# Mutational analysis of a nanobody designed against a winged helix-turn-helix regulator

The target is a winged helix-turn-helix transcriptional regulator from uncultured *Tateyamaria* sp.

Target sequence: MARITMSLSAQALARLTCSLTGVRLPRKTVCSALTPSFAKVCPSRQFFARSAEKWTLLAIVALADGSERFCALRRRLDGVTQKMLTQTLRKLEADGLVHREPFDEMPLRVEYSLTDRGADLLPHIRALKVWAEVNYPEG

Starting binder, numbered sequentially: QVQLVESGGGLVQPGRSLRLSCAASGYTITDDLIAWYRQAPGKQRELVASILPSGSTNYADSVKGRFTISRDNGKNTVYLQMNSLKPEDTAVYYCNVPEIDYWGQGTQVTVSS

Predicted complex (target, then binder):
């Protein structure tokens, strides 16, 4: 009886300490060891929400072969608007998956590339893409 | 859609100052590489000044010490302060966002006595 309630109390306490103080439990411990990864604060849920945005995963794949300029990415991503590509790339930069490098020597330009974290993510995205090419109907 | 609107040009006497503005809409330029170019009649367009996202600036030799590029994060606007103007500064001045290869329509600056 008492031992079962101890695990539920630990989960509740871990969430409270994560959100209430400057001393935080690691998100991985809270989300993988104590609770399902459906909690709003869990990195997996936040990543899935970001990945559901139309261009996020496609932009990462478009950078797989090296750095690219904005206009080259826009041409490769059929149907993307300037506004949507800008928003996508800025979010990816903020997440640490893409690096944005401005060059103030001629020719003035900005290039995008994958960070080490973005490159680590790429094989997982490719696996999803392969699955989709086999299993989803042609659009 | 992206729009860049330059303003602040005009006719001035040598030795005077002008402040050019480049206001953007449809695109946020406050964290971007932004440049000012100028083109005098019969000449190629030349880089005047640039500002990096970090705030670091670069200037053409012909304008160093006289011109200052700056930005206002709250107004999505980049400025070119042009002091001690000379007749050779006469040109159409353009704001440019290199990332998306977009140009404003330009503003005329004429320096003459």
């Amino acid at each position: 009886m008492a031992r079962i309630t101890m695990s539920l109390s630990a989960q509740a306490l871990a969430r409270l300490t994560c959100s209430l103080t400057g001393v935080r439990l690691p998100r991985k411990t809270v989300c993988s060891a104590l609770t399902p990864s459906f909690a709003k604060v869990c990195p997996s849920r936040q990543f899935f929400a970001r990945s559901a945005e139309k261009w996020t995963l496609l932009a990462i794949v478009a950078l797989a072969d090296g750095s690219e300029r904005f206009c080259a990415l826009r041409r490769r991503l059929d149907g993307v608007t300037q506004k949507m590509l800008t928003q996508t790339l800025r979010k990816l930069e903020a997440d640490g998956l893409v690096h944005r490098e401005p060059f103030d020597e001629m020719p003035l330009r900005v290039e995008y590339s994958l960070t080490d974290r973005g490159a680590d993510l790429l094989p997982h995205i490719r696996a999803l893409k392969v699955w989709a090419e086999v299993n989803y109907p042609e659009g | 859609q992206v729009q860049l609107v330059e303003s602040g040009g005009g006719l001035v006497q040598p030795g005077r100052s002008l402040r050019l503005s480049c206001a953007a809409s449809g695109y946020t330029i406050t964290d971007d590489l932004i440049a000012w170019y100028r083109q005098a009649p019969g000449k190629q367009r030349e880089l005047v000044a640039s500002i990096l996202p970090s705030g670091s600036t670069n200037y053409a030799d012909s304008v160093k010490g006289r011109f200052t590029i700056s930005r206002d994060n709250g107004k999505n606007t980049v400025y070119l302060q042009m002091n001690s103007l000379k007749p050779e500064d006469t040109a159409v001045y353009y704001c440019n966002v290199p990332e998306i290869d977009y140009w404003g329509q330009g503003t005329q600056v004429t320096v003459s006595s």

All structures and binding effects described here are computed, not measured.

## 1. Thr28Ile

Binder Thr28, in CDR1, hydrogen-bonds through its backbone to target Arg90. The Thr28Ile mutation is predicted to be strongly detrimental. No reliable binding pose emerges. Isoleucine retains the same backbone groups, so the original contact does not explain the loss.

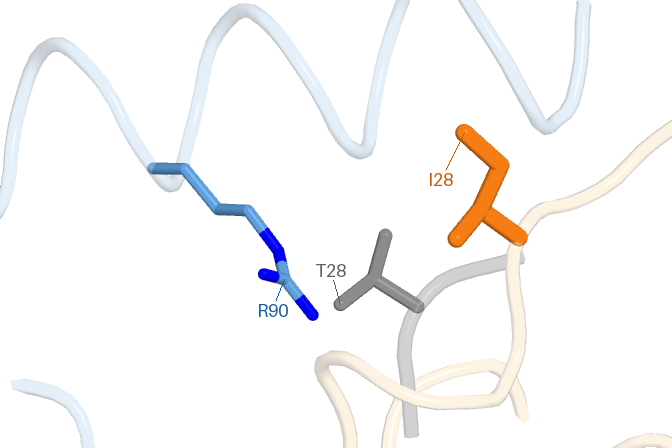
Thr28Ile with target Arg90, showing the old side chain in gray, the new one in orange and the target in blue. These views use one predicted model apiece and draw its polar contacts as dashes; the discussion ignores those that don't recur across predictions.

## 2. Thr28Asp and Glu99Asp

Binder Thr28 changes together with CDR3 Glu99, which lies against target Phe70, Val110 and Tyr112, forms a salt bridge with Arg100 and hydrogen-bonds to Tyr112. Introduced into the starting binder, these mutations severely compromise predicted affinity. The complex cannot be modelled with confidence, and neither mutation can be blamed alone.

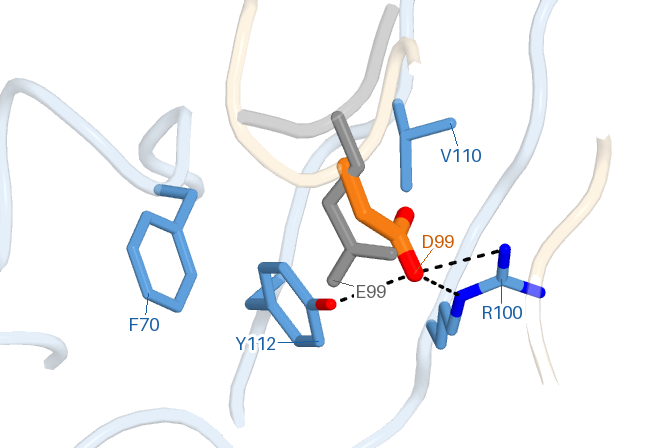
Glu99Asp with target Phe70, Arg100, Val110 and Tyr112.

## 3. Leu52Arg and Glu99Gln

Binder Leu52, in CDR2, rests on target Pro102 and Asp104, while binder Glu99 pairs with target Arg100. This candidate is predicted to bind less avidly than the starting design. Its placement is uncertain, but removing an acid and adding a base may both be unfavorable near the target's arginines.

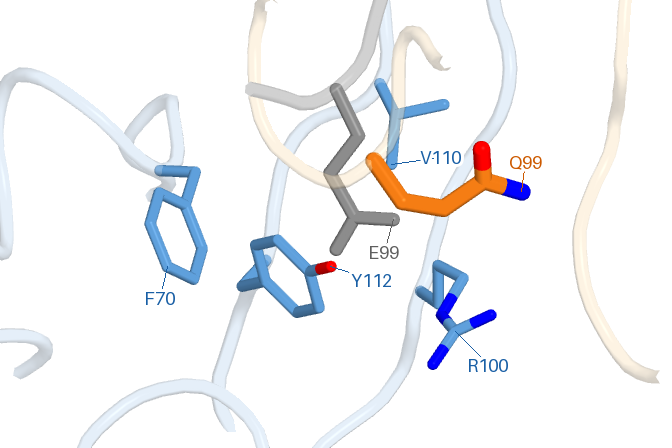
Glu99Gln with target Phe70, Arg100, Val110 and Tyr112.

## 4. Asp101Glu

Binder Asp101, in CDR3, only grazes target Cys71. Asp101Glu is predicted to be beneficial, and this candidate becomes the best design so far. Glu101 packs against target Cys71 and gains a salt bridge with Arg69. The charge is unchanged, so the extra methylene probably helps by bringing the carboxylate within reach of the arginine.

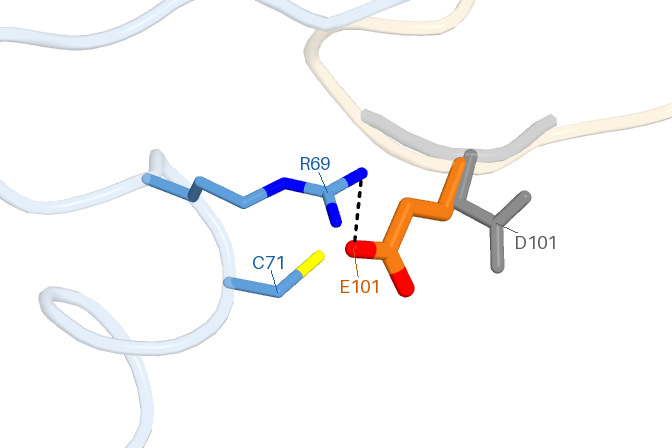
Asp101Glu with target Arg69 and Cys71.

## 5. Thr28Asp and Glu99Pro

In the Glu101 design, binder Thr28 has no lasting target contact, while Glu99 keeps its earlier contacts and also pairs with target Arg90. Together, the mutations give a sharply lower computed affinity. No dependable pose is found. Proline removes both a charge and a backbone hydrogen-bond donor, which may disrupt CDR3, although Asp28 could also contribute.

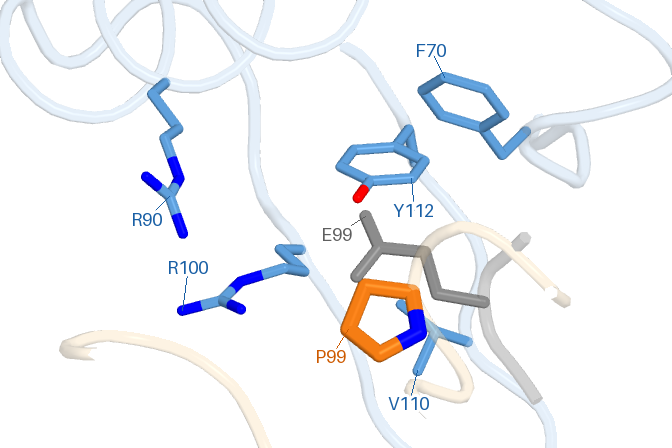
Glu99Pro with target Phe70, Arg90, Arg100, Val110 and Tyr112.

## 6. Leu52Asn and Glu99Asp

Binder Leu52 covers target Pro102 and Asp104, and binder Glu99 bridges target Arg90 and Arg100. The candidate is expected to bind far less avidly than the best design so far. Its binding mode is unresolved. Losing a hydrophobic contact while shortening the acid may weaken two parts of the interface at once.

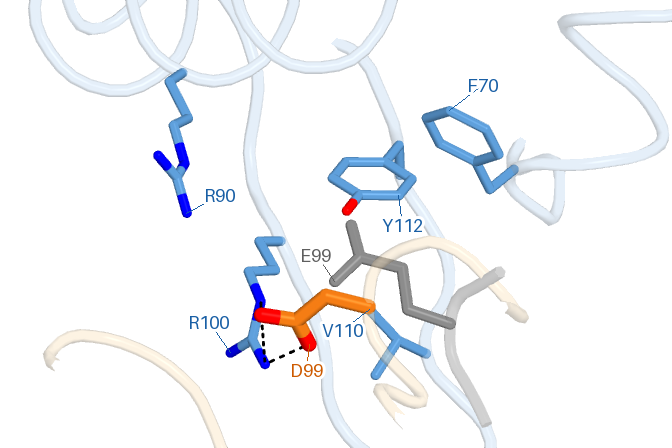
Glu99Asp with target Phe70, Arg90, Arg100, Val110 and Tyr112.

## 7. Gly26Asn and Pro98Val

Binder Gly26, in CDR1, brushes target Gln82, and binder Pro98, in CDR3, sits against target Leu108. The computed verdict is favorable, and both mutations are carried forward. Asn26 makes no persistent contact, whereas Val98 touches target Arg109 as well as Leu108. The branched valine may fit this surface better, though its effect is not separated from that of Asn26.

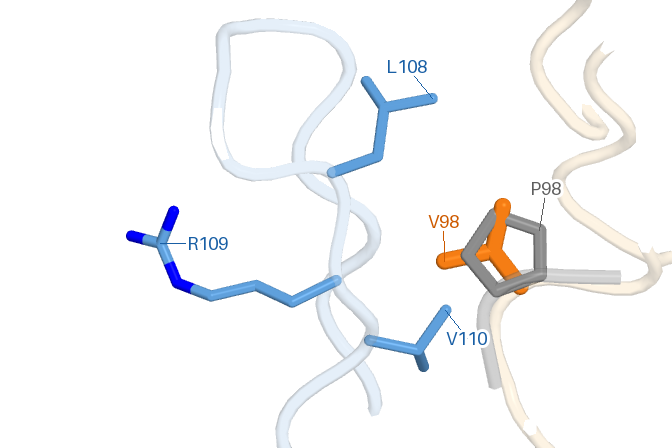
Pro98Val with target Leu108, Arg109 and Val110.

## 8. Asn58Lys and Glu99Asp

Binder Asn58, in CDR2, hydrogen-bonds to the backbone of target Asp104. Binder Glu99 engages target Phe70, Arg90, Arg100, Val110 and Tyr112. Introduced together, the mutations improve predicted affinity, and both join the best design so far.

Lys58 lies along target Asp104 and forms salt bridges with Asp104 and Glu105. Asp99 keeps the target Arg100 salt bridge and Val110 contact and bonds through its own backbone to Tyr112, but gives up Phe70 and Arg90. Elsewhere, binder Tyr27 shifts from target Gln82 to Thr86 and Arg90, binder Val98 gains target Val110, and binder Pro53 leaves target Pro102.

Matching lysine to the acidic target loop plausibly drives the gain, although neither mutation is tested alone. Glu99Asp also appears in two much poorer candidates, so its outcome seems to depend on the accompanying residues.

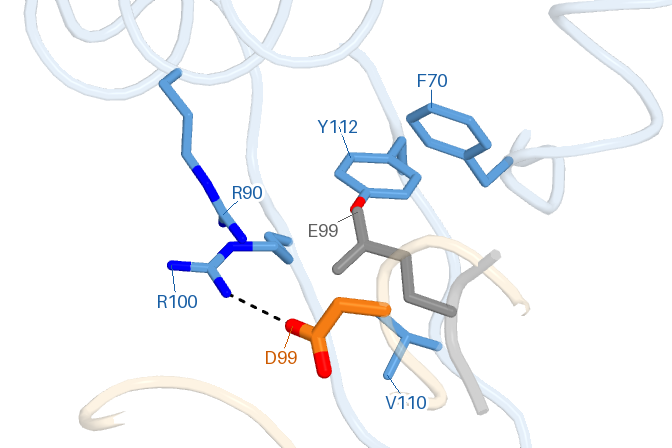
Glu99Asp with target Phe70, Arg90, Arg100, Val110 and Tyr112.

## 9. Asp99Tyr

Binder Asp99 pairs with target Arg100 and contacts Val110 and Tyr112. The Asp99Tyr candidate is predicted to bind much less avidly than the best design so far. Tyrosine lies against target Arg100 and Val110, but the salt bridge and the bond to Tyr112 disappear. Binder Asp32 also loses its bridges to target Arg90 and Arg100, although binder Asp31 gains one to Arg90. A bulky neutral ring apparently unsettles the wider charge network.

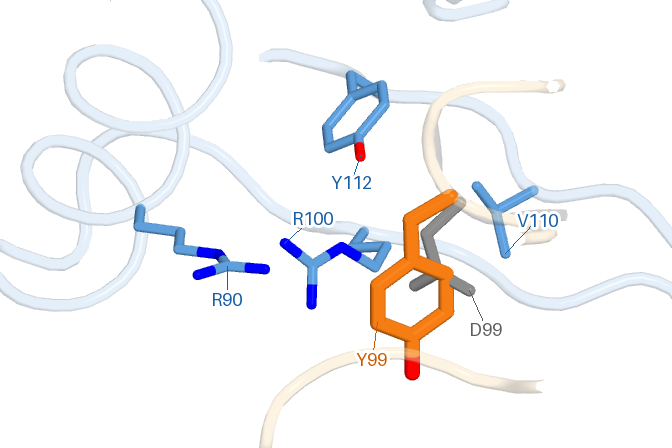
Asp99Tyr with target Arg90, Arg100, Val110 and Tyr112.

## 10. Leu33Gln and Ser50His

Binder Leu33, in CDR1, nestles against target Pro102 and Val110, while binder Ser50, in CDR2, skims target Asp104 and Leu108. The pair is computed to be highly detrimental. Gln33 makes only glancing contacts, His50 meets target Leu108, and binder Lys58 loses its bridge to target Glu105. A polar amide probably suits this hydrophobic patch poorly, and the larger histidine may add crowding.

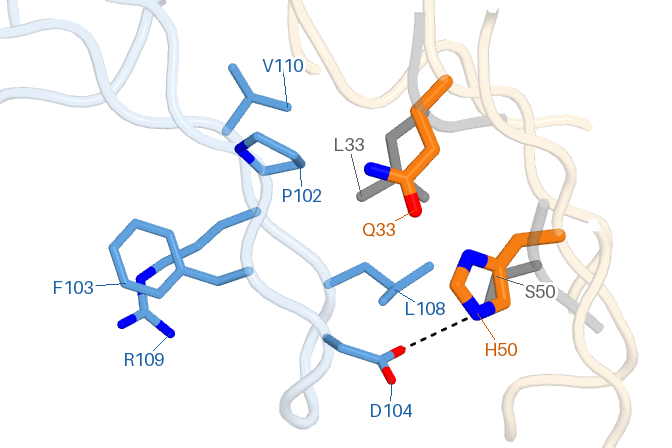
Leu33Gln and Ser50His with target Pro102, Phe103, Asp104, Leu108, Arg109 and Val110.

## 11. Leu52Lys and Val98Pro

Binder Leu52 contacts target Pro102 and Asp104, and binder Val98 spans target Leu108, Arg109 and Val110. With both mutations introduced, modelled affinity is greatly compromised. Lys52 finds no stable partner, Pro98 misses target Val110, and binder Leu33 loses its packing with target Pro102 and Val110. The hydrophobic center thus appears to loosen. The starting design accommodates Pro98, which casts suspicion on Lys52 without isolating it.

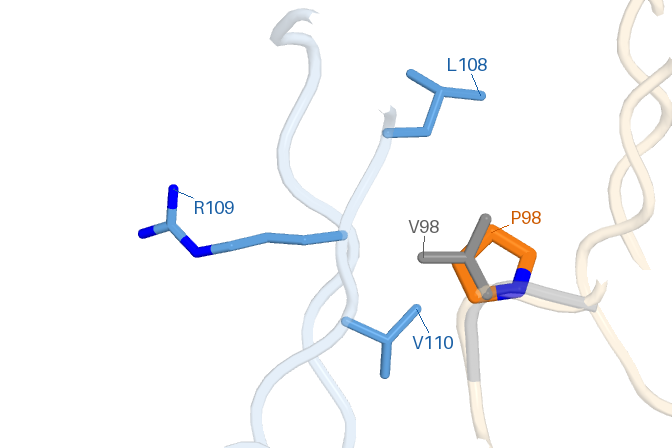
Val98Pro with target Leu108, Arg109 and Val110.

## 12. Val98Ser and Ile100Pro

In the binder's CDR3, Val98 lies across target Leu108 to Val110, and Ile100 leans on target Phe70. This candidate is expected to bind far more weakly than the best design so far. No trustworthy pose is obtained. Serine offers less nonpolar surface and proline restricts the backbone, so either could undermine the loop's fit.

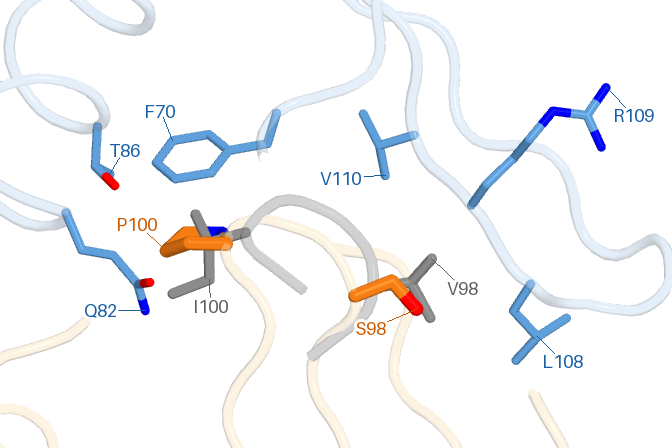
Val98Ser and Ile100Pro with target Phe70, Gln82, Thr86, Leu108, Arg109 and Val110.

## 13. Tyr27Phe and Leu52Glu

Binder Tyr27, in CDR1, touches target Thr86 and hydrogen-bonds to Arg90, while binder Leu52 rests on target Pro102 and Asp104. The predicted effect is strongly detrimental. Phe27 contacts target Gln82 and Thr86 but, lacking the hydroxyl, makes no bond to Arg90. Glu52 trades its packing for a salt bridge with target Arg100, which loses its bonds to binder Asp31 and Asp32. The new acid may compete for an arginine that is already well paired.

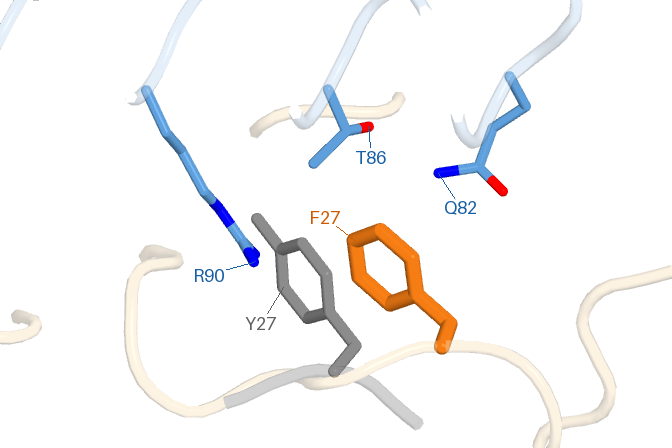
Tyr27Phe with target Gln82, Thr86 and Arg90.

## 14. Asp31Leu and Asp99Arg

Both binder residues engage target Arg100, Asp31 through its CDR1 backbone and Asp99 through a salt bridge. Introducing these mutations gives a much lower predicted affinity. Leu31 scarcely reaches target Arg100. Arg99 contacts target Phe70 and Val110 and hydrogen-bonds to Thr86 and Tyr112, but sits near the like charges of Arg90 and Arg100. Binder Tyr27 and Asp32 both lose their bonds to target Arg90. Repulsion and lost pairings probably outweigh the added contacts.

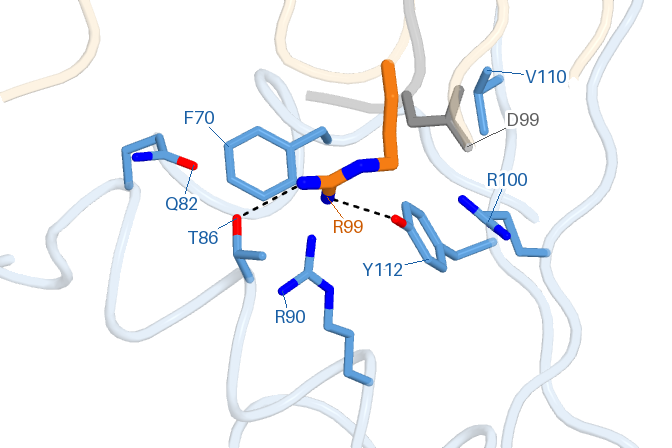
Asp99Arg with target Phe70, Gln82, Thr86, Arg90, Arg100, Val110 and Tyr112.

## 15. Val98Asp

Binder Val98 covers target Leu108, Arg109 and Val110. The Val98Asp candidate is expected to bind far less avidly than the best design so far. Its pose is too uncertain to assign contacts. Despite the nearby target Arg109, burying a carboxylate against leucine and valine is probably costly.

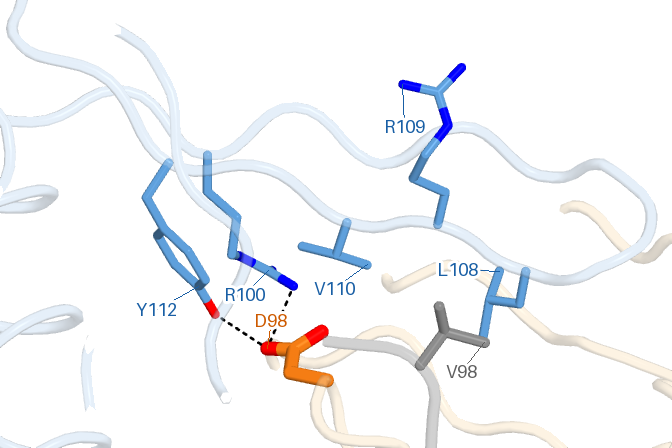
Val98Asp with target Arg100, Leu108, Arg109, Val110 and Tyr112.

## Final design and target preferences

The best design overall is candidate 8, which carries Gly26Asn, Asn58Lys, Pro98Val, Glu99Asp and Asp101Glu. It is predicted to bind far better than the starting design, and its interface is modelled with confidence.

Final sequence: QVQLVESGGGLVQPGRSLRLSCAASNYTITDDLIAWYRQAPGKQRELVASILPSGSTKYADSVKGRFTISRDNGKNTVYLQMNSLKPEDTAVYYCNVVDIEYWGQGTQVTVSS

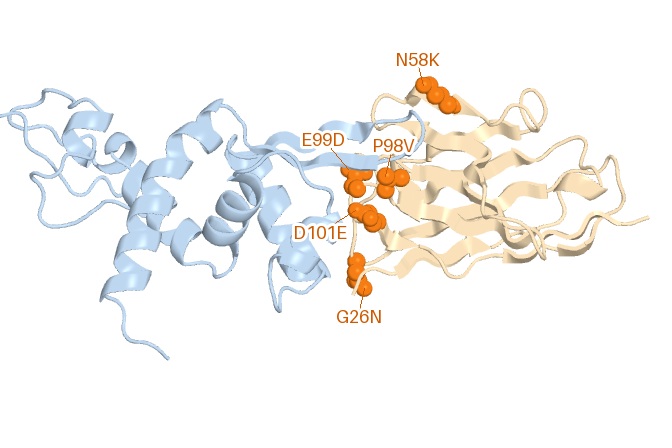
The final complex, with the target in pale blue, the binder in pale orange and side chains that differ from the start as orange spheres.

The predictions favor a hydrophobic center flanked by complementary charges. Aliphatic side chains carry the center: binder Leu33 and Leu52 around target Pro102, framework Leu47 on target Met106 and Leu108, binder Val98 along target Leu108 to Val110, and binder Ile100 on target Phe70.

Around it, they favor acids at binder positions 32 and 99 for the target's Arg90 and Arg100 patch, a glutamate at 101 long enough to reach target Arg69, and a lysine at 58 facing target Asp104 and Glu105. Binder Tyr27 and the backbone of Asp31 add hydrogen bonds to the arginine patch.

Single mutations argue against isoleucine at binder position 28, aspartate at 98 and tyrosine at 99. Paired mutations suggest, less directly, avoiding polar or charged replacements for Leu33 and Leu52, proline at 99 or 100, and a positive charge at 99. New contacts are not expected to help when they displace established packing and salt bridges.